Side-chain swaps in a minibinder against a phage repressor protein

Target, a phage repressor protein: MVVNTQKLKGKIVEKNTTQENVAKLCGMDRTTFYRKMKKGGDDFTIGEIHSMVSGIPLTKDEAMEIFF

Starting minibinder: VDFEKLARKQVKEEPIFDVMVDKKAKEGVISEEELSDDDIFLLQAFASKLTRMAIREAGLKIEDVSPETIASIFSQFFSILLRLFMERIRRRLQ

Predicted complex (target, then binder):
Amino acid sequence: MVVNTQKLKGKIVEKNTTQENVAKLCGMDRTTFYRKMKKGGDDFTIGEIHSMVSGIPLTKDEAMEIFF
Amino acid sequence: VDFEKLARKQVKEEPIFDVMVDKKAKEGVISEEELSDDDIFLLQAFASKLTRMAIREAGLKIEDVSPETIASIFSQFFSILLRLFMERIRRRLQ
Repeated sequence: MVVNTQKLKGKIVEKNTTQENVAKLCGMDRTTFYRKMKKGGDDFTIGEIHSMVSGIPLTKDEAMEIFF
Repeated sequence: VDFEKLARKQVKEEPIFDVMVDKKAKEGVISEEELSDDDIFLLQAFASKLTRMAIREAGLKIEDVSPETIASIFSQFFSILLRLFMERIRRRLQ
């Protein structure tokens, strides 16, 4: 499973937030979030994805394109 | 492949499933028609992940499996997950 991490980064900037804020939404520190991003995003749990959808926010369609 | 067994295993490994069950039970949800878009997205996310896992366990690459077969596997997982979700909600309300 290959996550579109470039699109995720783009949405983070577009919504005027940061990877640190997104990591906080997911209940992880910035270092852990960065590591998951560098590994291609396969390690994100469904719970973490759910937090990103509600908190960034992302539309359900955007989440399907980025993570699935 | 035993889709029911895979689905139950994945649900056990991802606590968000039962967290959402608890939320819906507290709201008094008793029918599938009352589920929110957020609930449906959760079930779709689980079904998508399980579909890829099932294809990989069969020794296949997803690019070699027809869209029709992928959709069929997804629909089967979605049906299983929806049933589990509603059963657990109703059990909490008894």

All structures and outcomes here were computed, and none rests on a measured affinity.

1. The double swap D38N and F46L, in the binder's third helix, was strongly disfavored by the calculation. In the starting design, binder D38 had hydrogen-bonded to target H50, and binder F46 had rested against target I46. The mutant, lacking both the charge and the ring, could not be placed reliably, and this comparison alone could not apportion the loss.

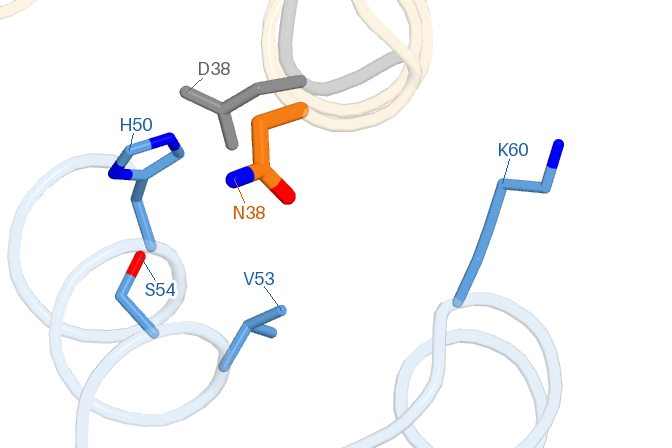
Binder swap D38N, with the old side chain in gray, the new in orange, and target H50, V53, S54 and K60 in blue. These views use one predicted model apiece and draw its polar contacts as dashes; the text follows the consensus of the predictions, so the two can differ.

2. F46L alone made the binder less likely to bind, by the model. Leucine offered target I46 less nonpolar surface than phenylalanine, though no dependable structure showed what became of that contact. The penalty was milder than the double mutant's, suggesting that D38N had added harm.

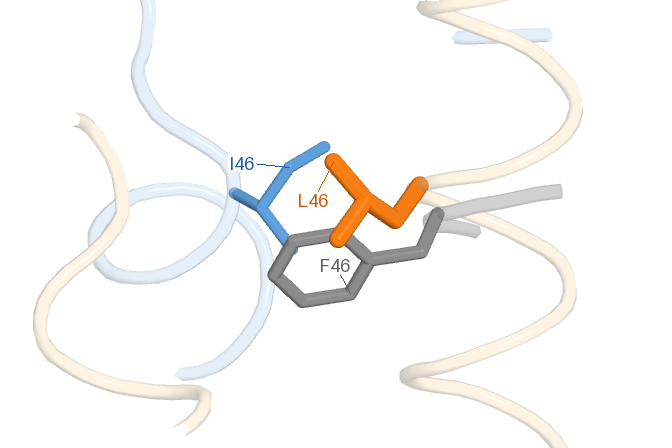
Binder swap F46L beside target I46.

3. The calculation disfavored F41L. From the third helix, binder F41 had lain against target V53, K60, A63 and M64, a largely nonpolar patch. A shorter, branched side chain may have fitted it poorly, but the mutant's position was too uncertain to tell.

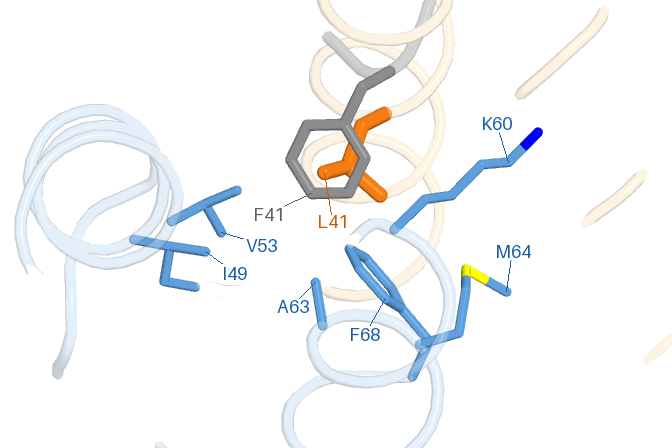
Binder swap F41L among target I49, V53, K60, A63, M64 and F68.

4. With D38Q and R52H, the model judged binding less likely. Binder R52, farther along the third helix, had touched target M1 and F68 and hydrogen-bonded to the latter's backbone. Histidine may have lacked the reach, while glutamine may have disturbed the bond to target H50. No clear arrangement emerged to support either explanation.

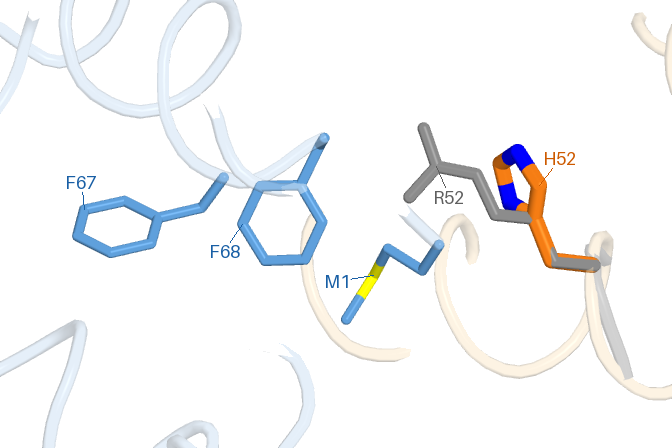
Binder swap R52H laid onto the earlier pose, with target M1, F67 and F68.

5. E14R was heavily disfavored by the calculation. Binder E14, in a loop, had leaned on target I46 and hydrogen-bonded to its backbone. A carboxylate can accept a bond from a backbone amide, whereas arginine's side chain is a donor, which may explain why the mutant found no convincing placement.

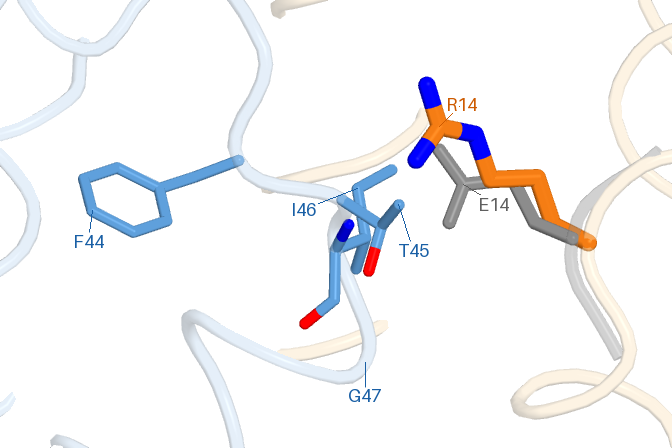
Binder swap E14R laid onto the earlier pose, with target F44, T45, I46 and G47.

6. Pairing D38E with F46L left the binder much less likely to bind, by the model, and its position unresolved. This was worse than F46L alone, so keeping the negative charge at binder position 38 was apparently insufficient. Glutamate's extra methylene may have misaligned the bond to target H50.

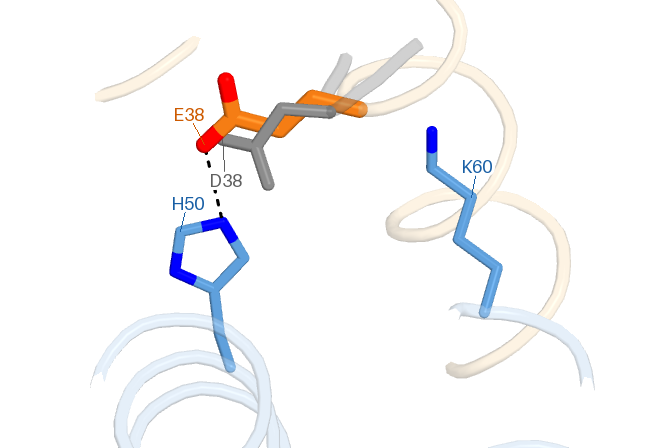
Binder swap D38E near target H50 and K60.

7. The calculation strongly disfavored F46P, and the starting design remained the incumbent. Proline removed the aromatic ring that had met target I46 and, having no amide hydrogen, probably distorted the binder's third helix as well. No trustworthy complex was obtained.

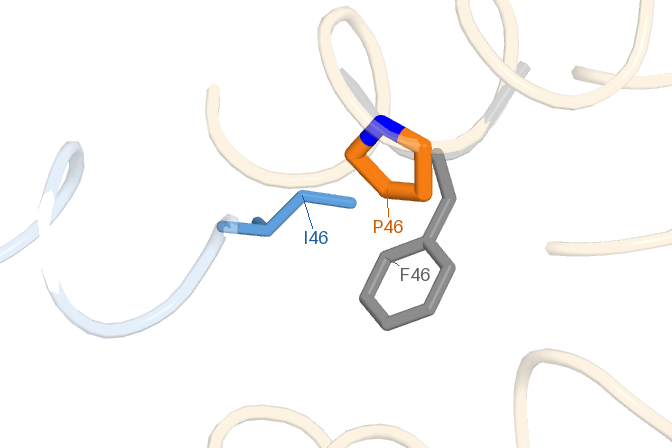
Binder swap F46P laid onto the earlier pose, beside target I46.

8. A45L was strongly favored by the calculation and became the incumbent. Binder A45, in the third helix, had reached only target F68, whereas leucine met target I46, I49, H50 and F68. It probably filled a mostly hydrophobic space that a methyl group had left open. Binder E14 also gained a hydrogen bond to the backbone of target G47, while binder I16 and F41 lost touch with target I46 and A63, respectively.

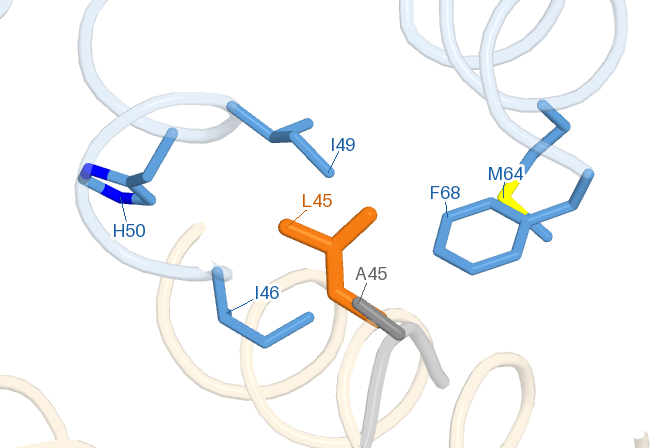
Binder swap A45L among target I46, I49, H50, M64 and F68.

9. Adding D38Y and Q44R made binding far more likely, by the model, and both were carried forward. In the incumbent, neither third-helix position had held a steady contact. Binder Y38 hydrogen-bonded to target H50 and lay against H50, V53 and K60, while binder R44 only grazed target M64 and F68. Tyrosine's broad ring and polar tip made it the more plausible contributor, but neither swap was tested alone.

Binder L45 meanwhile exchanged target I46 and I49 for F67. Binder I16 and F41 recovered their lost contacts, and binder E14 gave up its bond to target G47.

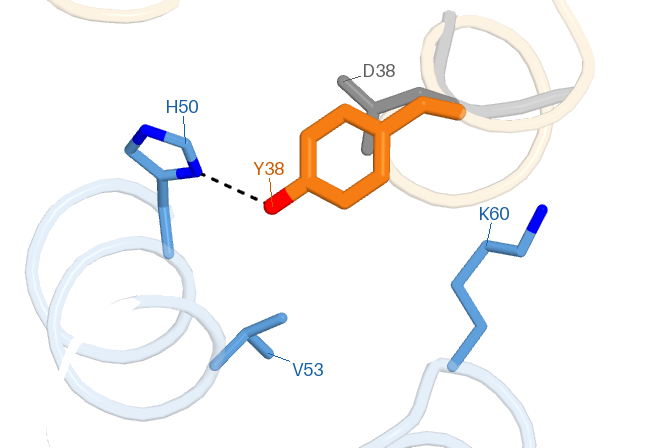
Binder swap D38Y, the old binder laid onto the new pose, with target H50, V53 and K60.

10. F46L, made in this background, was favored by the calculation and joined the incumbent. Leucine kept the contact with target I46, and binder L42 now touched that residue too. The same swap had hurt the starting design, so the intervening changes may have shifted the helix enough for a smaller side chain to fit better.

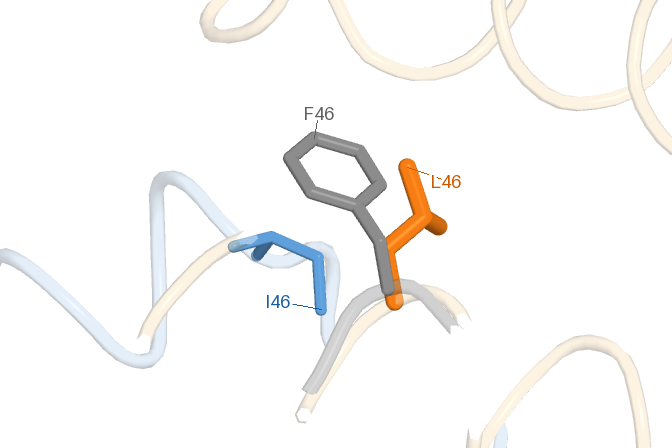
Binder swap F46L next to target I46.

11. The mutant carrying K49R and I70L was far less likely to bind, by the model. Binder K49, in the third helix, had hydrogen-bonded to the backbone of target F44; arginine bonded to that of target D42 instead. Binder I70, in the fourth helix, had touched target M1, whereas leucine made no lasting contact. Either conservative swap, or both, could have caused the loss.

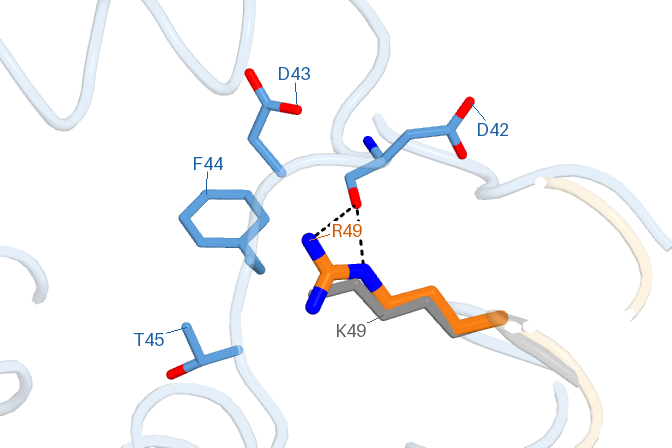
Binder swap K49R beside target D42, D43, F44 and T45.

12. E14K together with R44L was sharply disfavored by the calculation. In the incumbent, binder E14 had contacted target T45 and I46, bonding to the latter's backbone, and binder R44 had rested on target F68. The mutant had no reliable pose. The result echoed the earlier charge reversal at binder position 14, although R44L may have contributed.

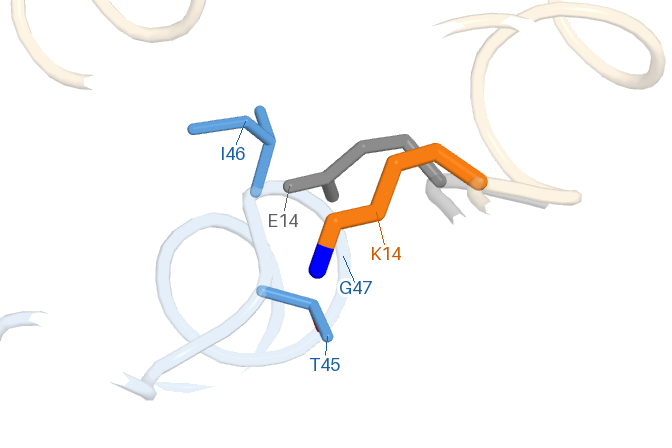
Binder swap E14K laid onto the earlier pose, with target T45, I46 and G47.

13. The model rated the F41R and L45E mutant much less likely to bind and could not settle its position. Binder F41 had covered target V53, K60, A63 and M64, and binder L45 had met target M64, F67 and F68. Burying charges against these mostly nonpolar surfaces would require stripping away their water, a probable cost of either swap.

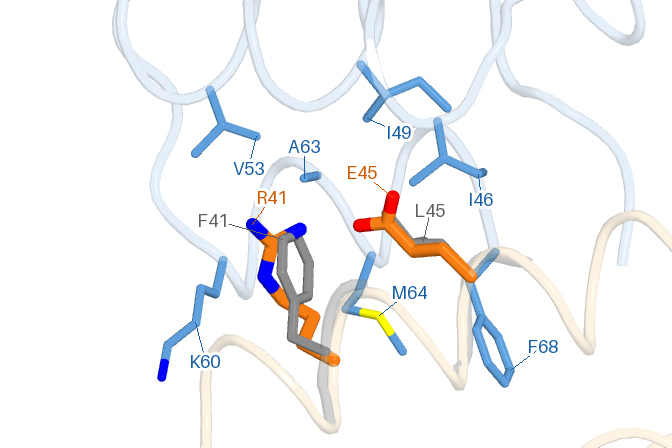
Binder swaps F41R and L45E laid onto the earlier pose, with target I46, I49, V53, K60, A63, M64 and F68.

14. The reversion L45A was strongly disfavored by the calculation, with no well-defined complex. Alanine was presumably too small to span target M64, F67 and F68. The other retained swaps had evidently not made this leucine dispensable.

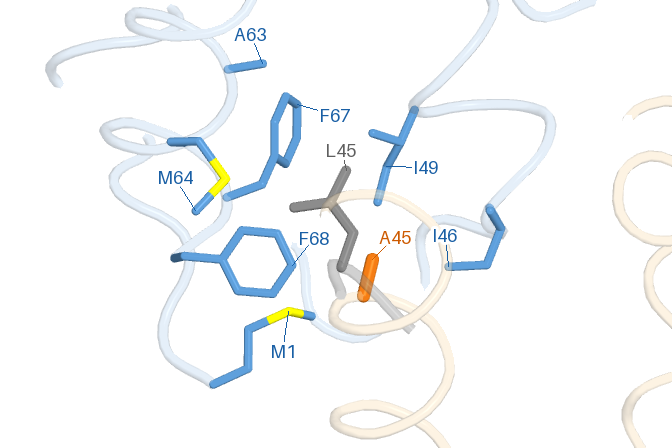
Binder swap L45A among target M1, I46, I49, A63, M64, F67 and F68.

15. Y38L combined with L45R made binding much less likely, by the model. The first removed the ring and hydroxyl that had engaged target H50, and the second put a charge where leucine had met target M64, F67 and F68. The new contacts could not be established, nor the two effects separated.

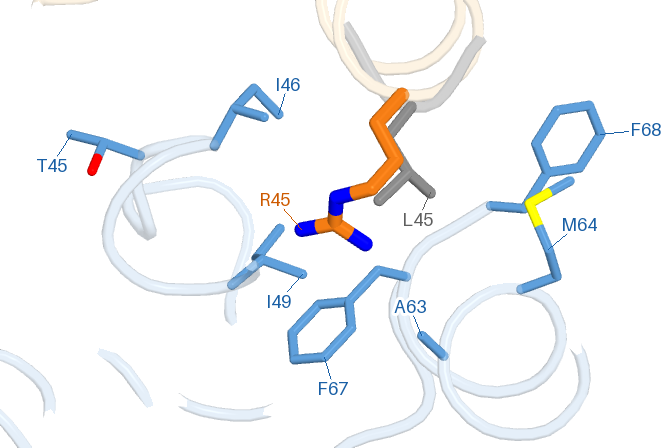
Binder swap L45R laid onto the earlier pose, with target residues including I46, I49, M64, F67 and F68.

16. The calculation heavily disfavored L45N and yielded no credible placement. Asparagine roughly resembles leucine in shape but ends in a polar amide. The result suggested that target M64, F67 and F68 called for a nonpolar partner as well as a sizeable one.

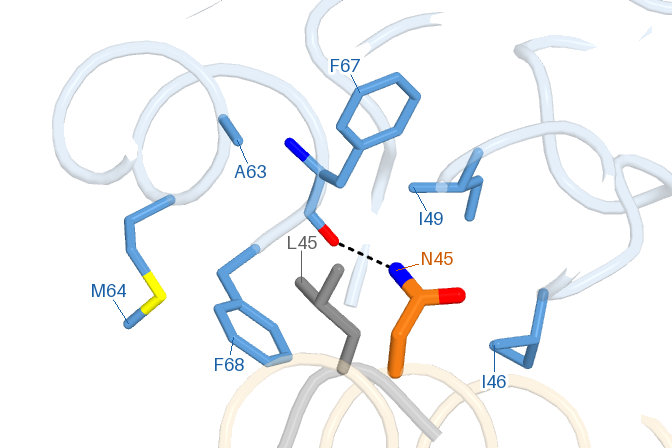
Binder swap L45N among target I46, I49, A63, M64, F67 and F68.

17. F41M left the binder about as likely to bind, by the model, and the incumbent was retained. Methionine kept the contacts with target K60, A63 and M64 but missed V53, and binder R52 lost a hydrogen bond to the backbone of target F67. A long, flexible chain apparently could replace the ring. Branched leucine had fared worse here, though in a different background.

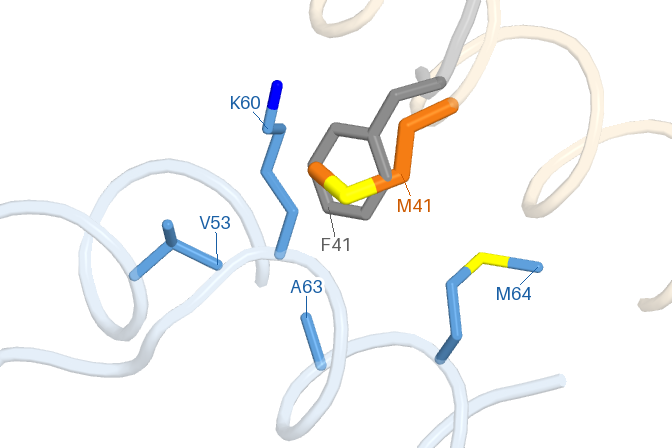
Binder swap F41M beside target V53, K60, A63 and M64.

The best design carried D38Y, Q44R, A45L and F46L. The calculation strongly favored it over the start, and its interface was predicted with confidence.

Final minibinder: VDFEKLARKQVKEEPIFDVMVDKKAKEGVISEEELSDYDIFLLRLLASKLTRMAIREAGLKIEDVSPETIASIFSQFFSILLRLFMERIRRRLQ

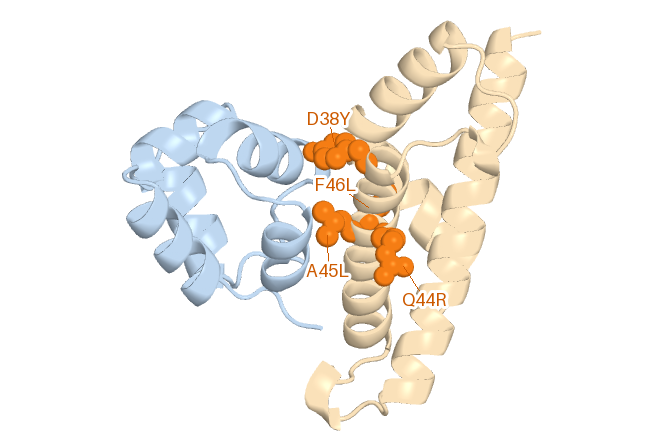
The final complex, with the target in pale blue, the binder in pale orange, and side chains differing from the start as orange spheres.

The predictions favored a binder whose third helix presented a hydrophobic center. The clearest preference was for leucine at binder position 45, against target M64, F67 and F68. Binder position 41 suited phenylalanine or methionine, and position 46 suited leucine against target I46, but only after the other retained swaps. Binder Y38, lying on target H50, V53 and K60, was favored jointly with binder R44.

Around that center, the preferred design kept hydrogen bonds to the target backbone from binder E14, K49 and R52. It also had salt bridges from binder R52 and R56 to target D42, whose contribution was not tested separately. The predictions argued against small, polar or charged residues at binder position 45, a positive charge at 14 and proline at 46. Arginine at binder position 41 or 49 was also disfavored, though each was tried only alongside another swap.